Reading a minibinder's interface with ribonuclease VapC

The starting design is a helical minibinder of 94 residues, set against ribonuclease VapC from a Caldilineaceae bacterium.

Target: MTVVDSSVYIAAINAHEPHHEASRRWFEVAVNTGQDIWAPALFLSEVSAAIGRGLENPLLALETVERLRNSSIVRLAPVDINLAERAAAIAARHRIRGCDAIYVALAERLSIPLITLDRQQLTRASTVIATSSPSADCKPTYTHGPT

Starting design: MKKFRITSIFESKDVLKIDKEDLRELYKEINGEDVSEEELERMYKEVVKDREDYEELKEAFKESRENSGGGDVKFDIEAIISFHLIMKILQLLQ

Computed backbone of the complex, before any changes:
Amino acid sequence: MTVVDSSVYIAAINAHEPHHEASRRWFEVAVNTGQDIWAPALFLSEVSAAIGRGLENPLLALETVERLRNSSIVRLAPVDINLAERAAAIAARHRIRGCDAIYVALAERLSIPLITLDRQQLTRASTVIATSSPSADCKPTYTHGPT
Amino acid sequence: MKKFRITSIFESKDVLKIDKEDLRELYKEINGEDVSEEELERMYKEVVKDREDYEELKEAFKESRENSGGGDVKFDIEAIISFHLIMKILQLLQ
Repeated sequence: MTVVDSSVYIAAINAHEPHHEASRRWFEVAVNTGQDIWAPALFLSEVSAAIGRGLENPLLALETVERLRNSSIVRLAPVDINLAERAAAIAARHRIRGCDAIYVALAERLSIPLITLDRQQLTRASTVIATSSPSADCKPTYTHGPT
Repeated sequence: MKKFRITSIFESKDVLKIDKEDLRELYKEINGEDVSEEELERMYKEVVKDREDYEELKEAFKESRENSGGGDVKFDIEAIISFHLIMKILQLLQ
């Protein structure tokens, strides 16, 4: 199981992203192996905003989000008050943007890795939870935990 | 060990044109065994239904073509559709 940042999904659906092929392959491998992919519910608003800006078409952005919800590719976790409070602590201690810290808090709650292209998460979240980018040329990273 | 050769079919064929025999080949590649004709028919019907649902998304994109000012190609609707159809097929083959 993994938590995926919206940056990875956006790269996977946009052929002009520098990390498009790696992100698309990451999703293909994850789905083909039956991996549960999680994201906090704000994932939908982030995807909608990115598509809405890129296409200047809010109806298309909303239709894409609805199809994403119906596809079951990503399981959406509610952002309850306890998750938001933990995210606030993470944001303050690790200097991570508030929205990004919610992804880190969810990954910590579920005890599963975070997959992201976001530099702040990559550089600052690894002390909280295993955090990595999608990669087409790396051998699998096995986590035995920090024990 | 060889982890996953997800599919040479997706690399060599337009996923929007995938047919029943392509699904049969994919099933065997992923699961190592032949699919029953009953299950193949079920999977193919779901692929066809999903493809039809994406036709509405394609039509909505045509209405936004006033934004296609030549320099800003941040999103390609075909890439969005192909991603979701590929994911659906992989989920069905589980």

The binder's fourth helix lies across the target's helices, with F83 and M87 facing largely nonpolar side chains. The preceding loop places F75 beside target I51 and L55, and the other helices add contacts around the edges. All structures and outcomes here come from computation, and none has been measured.

Each variant is compared with the reference, the best design so far. Substitutions are always in the binder, and the residues they contact belong to the target.

What happens with I30T, L57Y and F61I? I30 rests against target N32, L57 against L60 and E63, and F61 against L55 and L60.

Prediction: The variant comes out behind. Y57 keeps the leucine's partners, but T30 leaves N32, I61 loses L55, and hydrogen bonds to target R24 and V31 disappear. Smaller side chains at 30 and 61 may cover the surface less well.

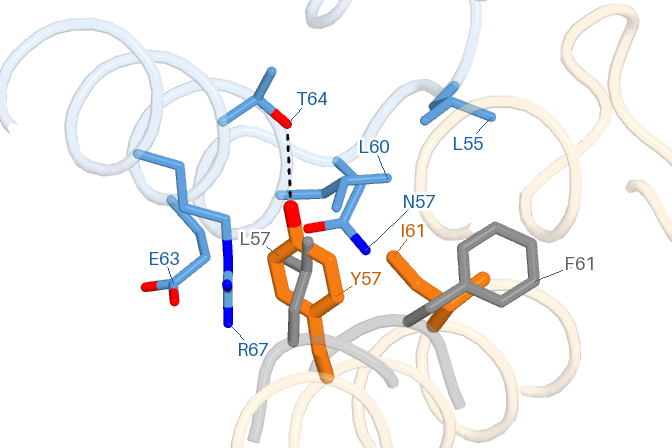
L57Y and F61I near target L55, L60 and E63, with old side chains gray, new ones orange and target residues blue. Here and below, any dashes link polar atoms that lie close in one sampled model; the text follows the consensus of the predictions, so the two can differ.

How do A60K and F83Y fare? A60 has no lasting partner, while F83 nestles among target Y9, A12, I13 and F27.

Prediction: This pair falls far behind, with no reliable placement on the target. A hydroxyl may be costly in that hydrophobic pocket, though A60K could also contribute.

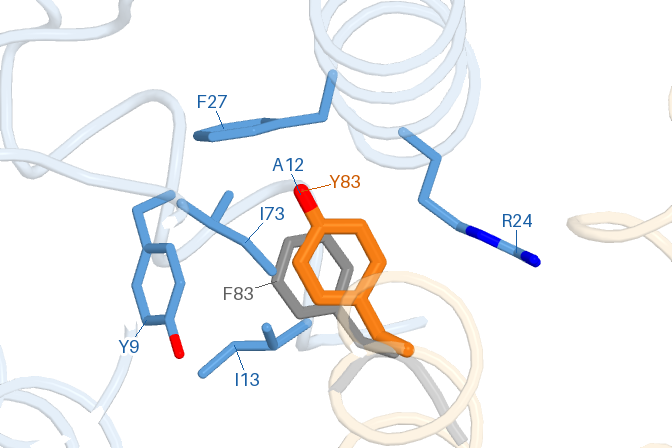
F83Y with target Y9, A12, I13 and F27.

What about D72N and V73T in the loop? D72 only grazes target G54, and V73 grazes H16.

Prediction: The variant comes out about level. N72 stays marginal, T73 meets L55, and binder K3 gains target N32 while I6 loses V29. These peripheral changes seem to matter little.

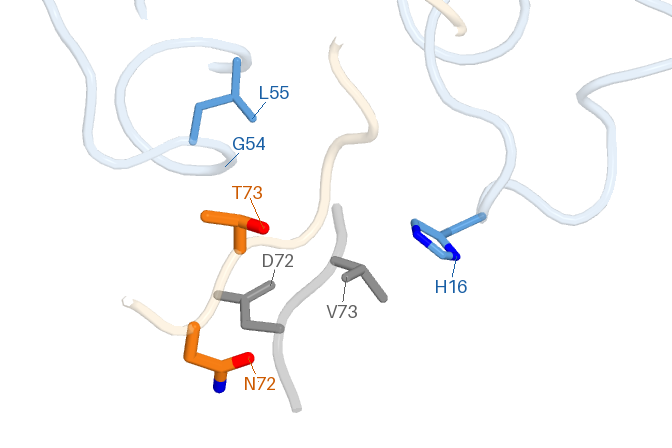
D72N and V73T near target H16, G54 and L55.

What follows from D53G, E56D and M87Y? D53 brushes target R67, E56 has no regular contact, and M87 fits among F27, E28, V31 and I73.

Prediction: The design lands far behind and has no dependable pose. A rigid ring may not fit where methionine bends, and glycine may weaken the third helix.

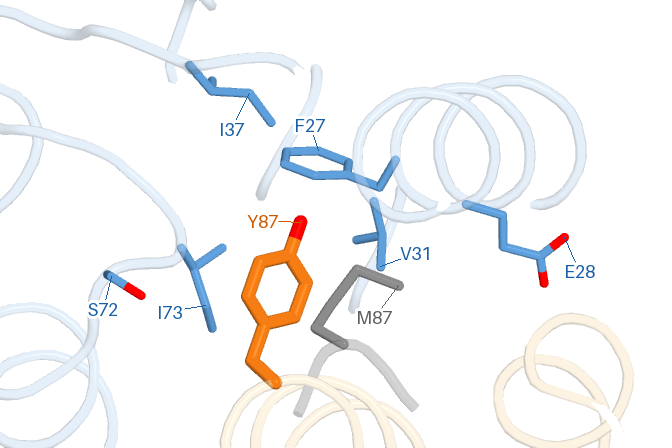
M87Y with target F27, E28, V31 and I73.

Where do I30N, F61L and Q94H lead? I30 touches target N32, F61 covers L55 and L60, and Q94 hydrogen-bonds to the backbone of V31 and N32.

Prediction: They come out behind. H94 keeps the bond to N32, but N30 and L61 make only faint contact. The pose shifts, and binder E11 loses its salt bridge to target R25. Reduced nonpolar contact is again a plausible cause.

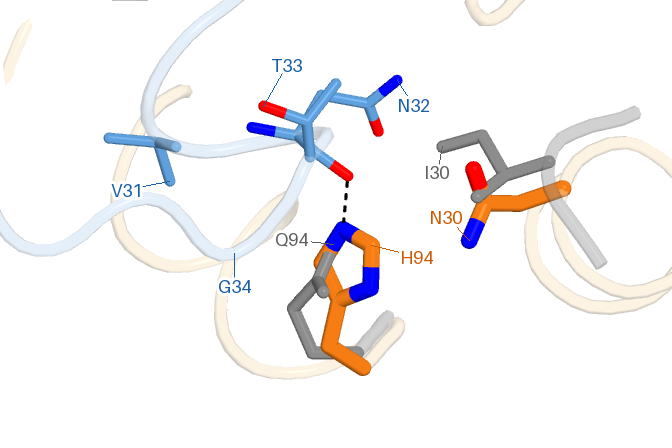
Q94H and I30N near target V31 and N32.

How does the binder take K3A, E56H, F83I and L90I? K3 touches target P140, E56 has no steady partner, F83 fills its pocket, and L90 lies against E28 and N32.

Prediction: It ends up far behind, its placement uncertain. Isoleucine is hydrophobic but may not fill the space of a phenyl ring, although the other substitutions cloud that reading.

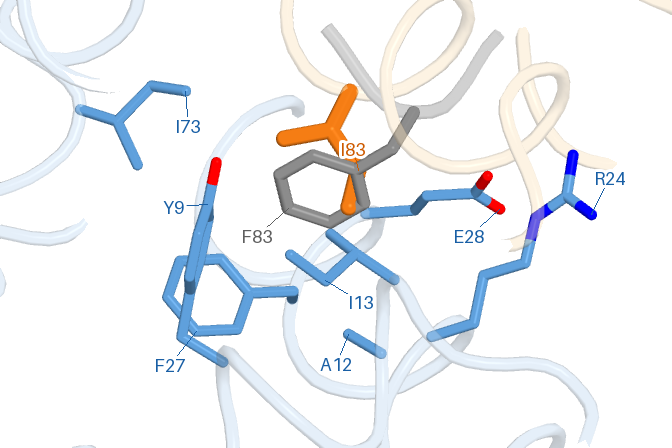
F83I with target Y9, A12, I13 and F27.

What do V73Y and I86H do? V73 skims target H16, and I86 leans on E28.

Prediction: The variant is roughly even with the reference. Y73 reaches G54, and H86 hydrogen-bonds to R24 and E28. Losing the I6 contact with target V29 and the E11 salt bridge may offset those gains.

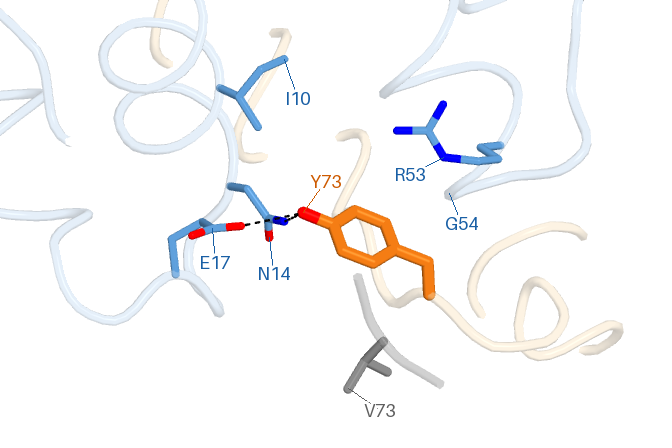
V73Y near target N14 and G54, with the old binder laid onto the new pose.

What comes of I6A and F75M? I6 contacts target E28 and V29, while F75 sits among I10, I13, N14, A50, I51, G54 and L55.

Prediction: The pair comes out ahead and becomes the reference. A6 meets target Y142. M75 gives up I10 and I13 but forms a backbone hydrogen bond with G54, and binder I80 gains target L55. A flexible side chain may let the loop settle better, though neither substitution is tried alone.

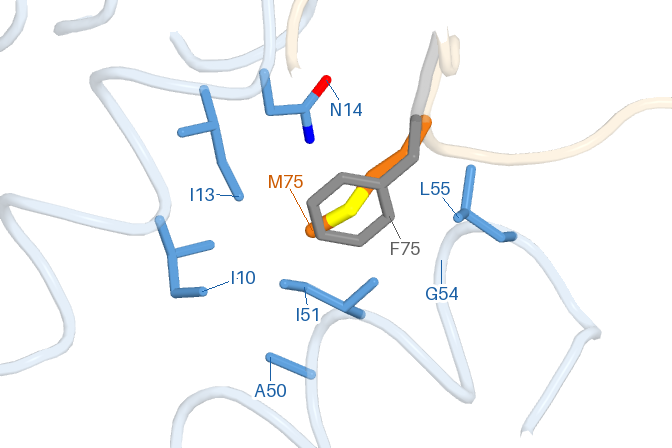
F75M with target N14, I51, G54 and L55.

What is the effect of M87R and Q94E? M87 lies by target F27, E28, V31 and I73, and Q94 bonds to the target's backbone.

Prediction: Far behind is where this variant finishes, with no trustworthy pose. Arginine probably brings charge into a largely nonpolar site, and glutamate cannot donate hydrogen bonds as glutamine does.

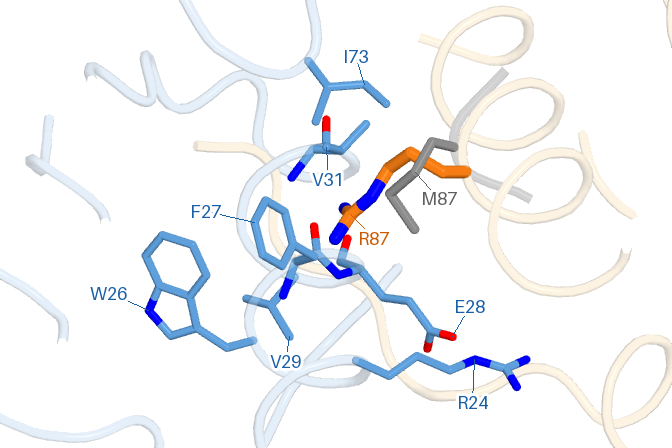
M87R near target F27, V31 and I73, with the variant laid onto the earlier design's pose.

How do A6R, F10L, A79F and F83Y combine? A6 touches target Y142, F10 has no stable contact, A79 grazes I13 and A15, and F83 occupies its pocket.

Prediction: Together they come out far behind. R6 and L10 find no steady partner, and bulky F79 makes only glancing contact. Y83 touches A12, I13 and R24 but loses Y9 and F27, suggesting that tyrosine seats poorly.

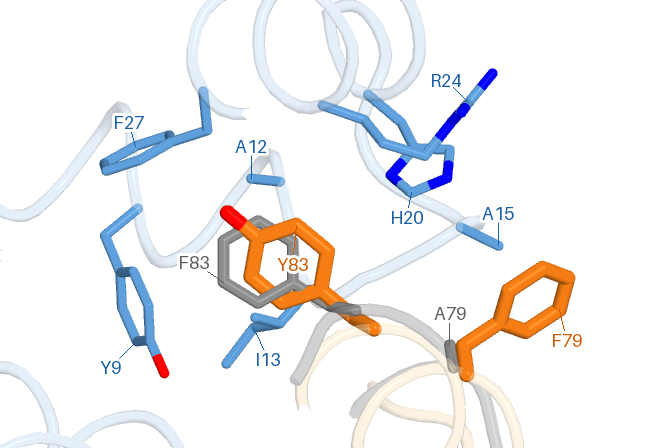
F83Y and A79F with target Y9, I13, H20 and F27.

What about R5P and Q91H? R5 sits near the like-charged target R25, and Q91 hydrogen-bonds to the backbone of S71.

Prediction: The variant comes out behind. P5 removes the repulsion, but H91 loses the bond and only brushes V31. That loss, or proline's disruption of a helix, could be responsible.

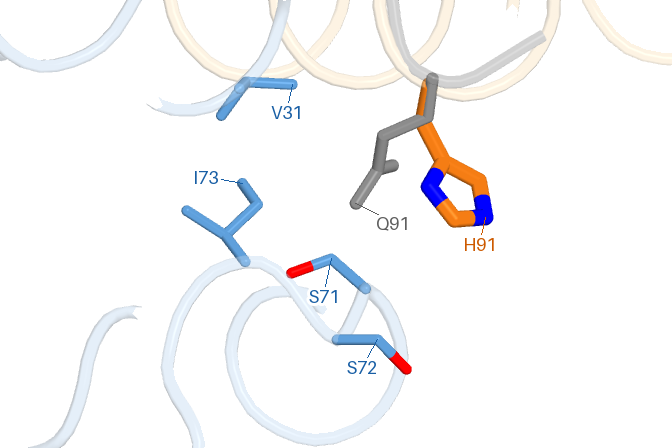
Q91H near target V31 and S71.

What results from F4D, T7R, V73T and H84M? In the reference, F4 has no steady contact, T7 grazes target E28, V73 touches E56, and H84 hydrogen-bonds to Y9.

Prediction: This set moves ahead and is carried forward. D4 and R7 make little contact, T73 keeps E56, and M84 lies against R67 and L68. Binder F10 and I30 engage the target's tail around Y142, while M75 and I80 lose some contacts. Methionine may suit its site better than polar histidine, but the credit cannot be divided.

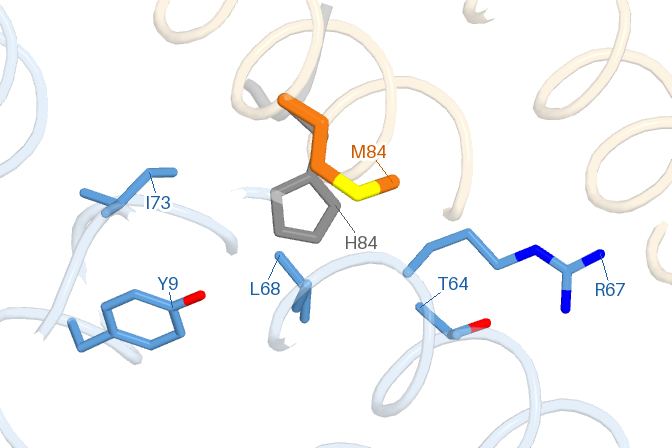
H84M with target Y9, R67 and L68.

How do S82Q and F83M compare? S82 hydrogen-bonds to target R24, and F83 now contacts R24, L68 and I73 as well as its original partners.

Prediction: They fall far behind. Q82 loses the bond, M83 no longer reaches R24, L68 or I73, and the tail contacts vanish. The pocket appears to prefer a broad, flat ring.

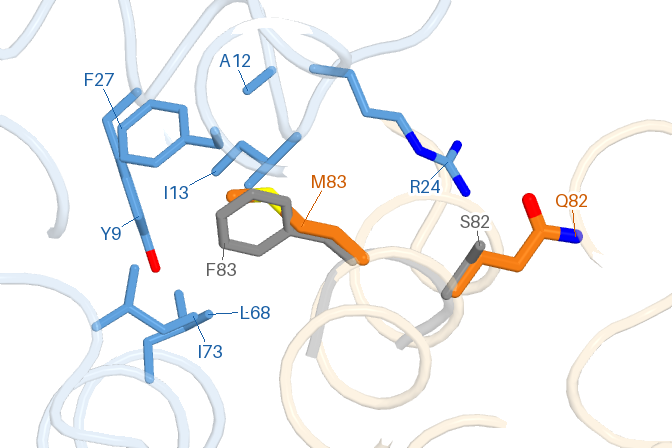
F83M and S82Q with target Y9, R24, F27 and L68.

What happens with I30L and S82T? I30 lies against target Y142 and H144, bonding to the latter's backbone, and S82 bonds to R24.

Prediction: The variant comes out about level, although L30 leaves the tail and T82 loses R24. Those contacts look dispensable, which points toward F83M as the previous variant's main problem.

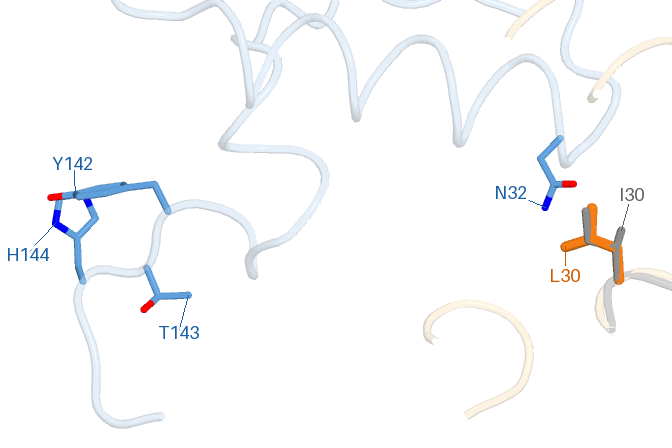
I30L near target N32, Y142 and H144.

What do K3L, A79S and Q91K bring? K3 has no lasting contact, A79 has a backbone hydrogen bond with target R24, and Q91 bonds to the backbone of S71.

Prediction: The variant comes out ahead and becomes the reference. L3 rests on E28, V29 and N32. S79 adds hydrogen bonds to the backbone of I13 and A15, and K91 keeps S71 while touching V31. Binder D4 pairs with target R25, and D76 engages N14 and H16, as the tail contacts go. A small hydroxyl seems to suit the exposed backbone, though the gain belongs to the whole set.

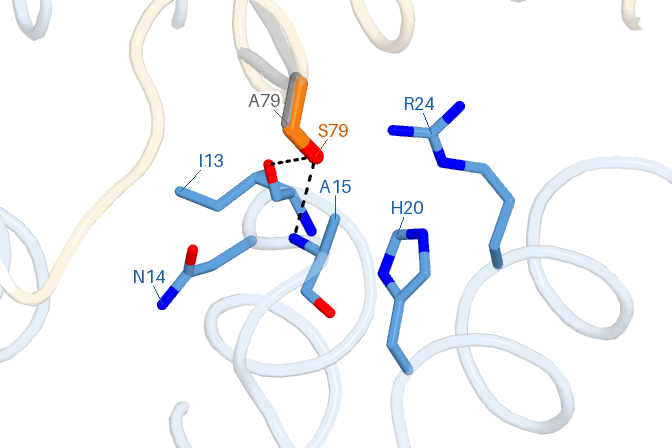
A79S with target I13, N14, A15 and R24.

This is the best design overall, far ahead of the start in the prediction and with a confidently modelled interface. It carries K3L, F4D, I6A, T7R, V73T, F75M, A79S, H84M and Q91K.

Final design: MKLDRARSIFESKDVLKIDKEDLRELYKEINGEDVSEEELERMYKEVVKDREDYEELKEAFKESRENSGGGDTKMDIESIISFMLIMKILKLLQ

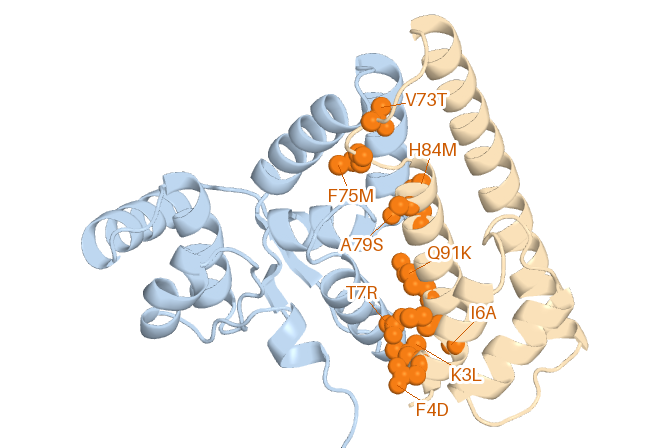
The final complex, with the target pale blue, the binder pale orange and side chains that differ from the start as orange spheres.

For this target, the predictions favor a hydrophobic center on the binder's fourth helix: phenylalanine at 83 against target Y9, I13 and F27, and methionine at 87 against F27, V31 and I73. Every variant that replaces either falls far behind, though always alongside other substitutions. Around that center, the favored designs have flexible methionines at 75 and 84, phenylalanine at 61 and leucine at 3.

At the rim, they favor side chains that can hydrogen-bond to the target's backbone, such as serine at 79 and lysine or glutamine at 91, with acidic D4 facing target R25. Positions 73 and 86 appear tolerant. The predictions argue against tyrosine or smaller side chains at 83, charge or a ring at 87, and giving up those central contacts for extra ones on the target's tail.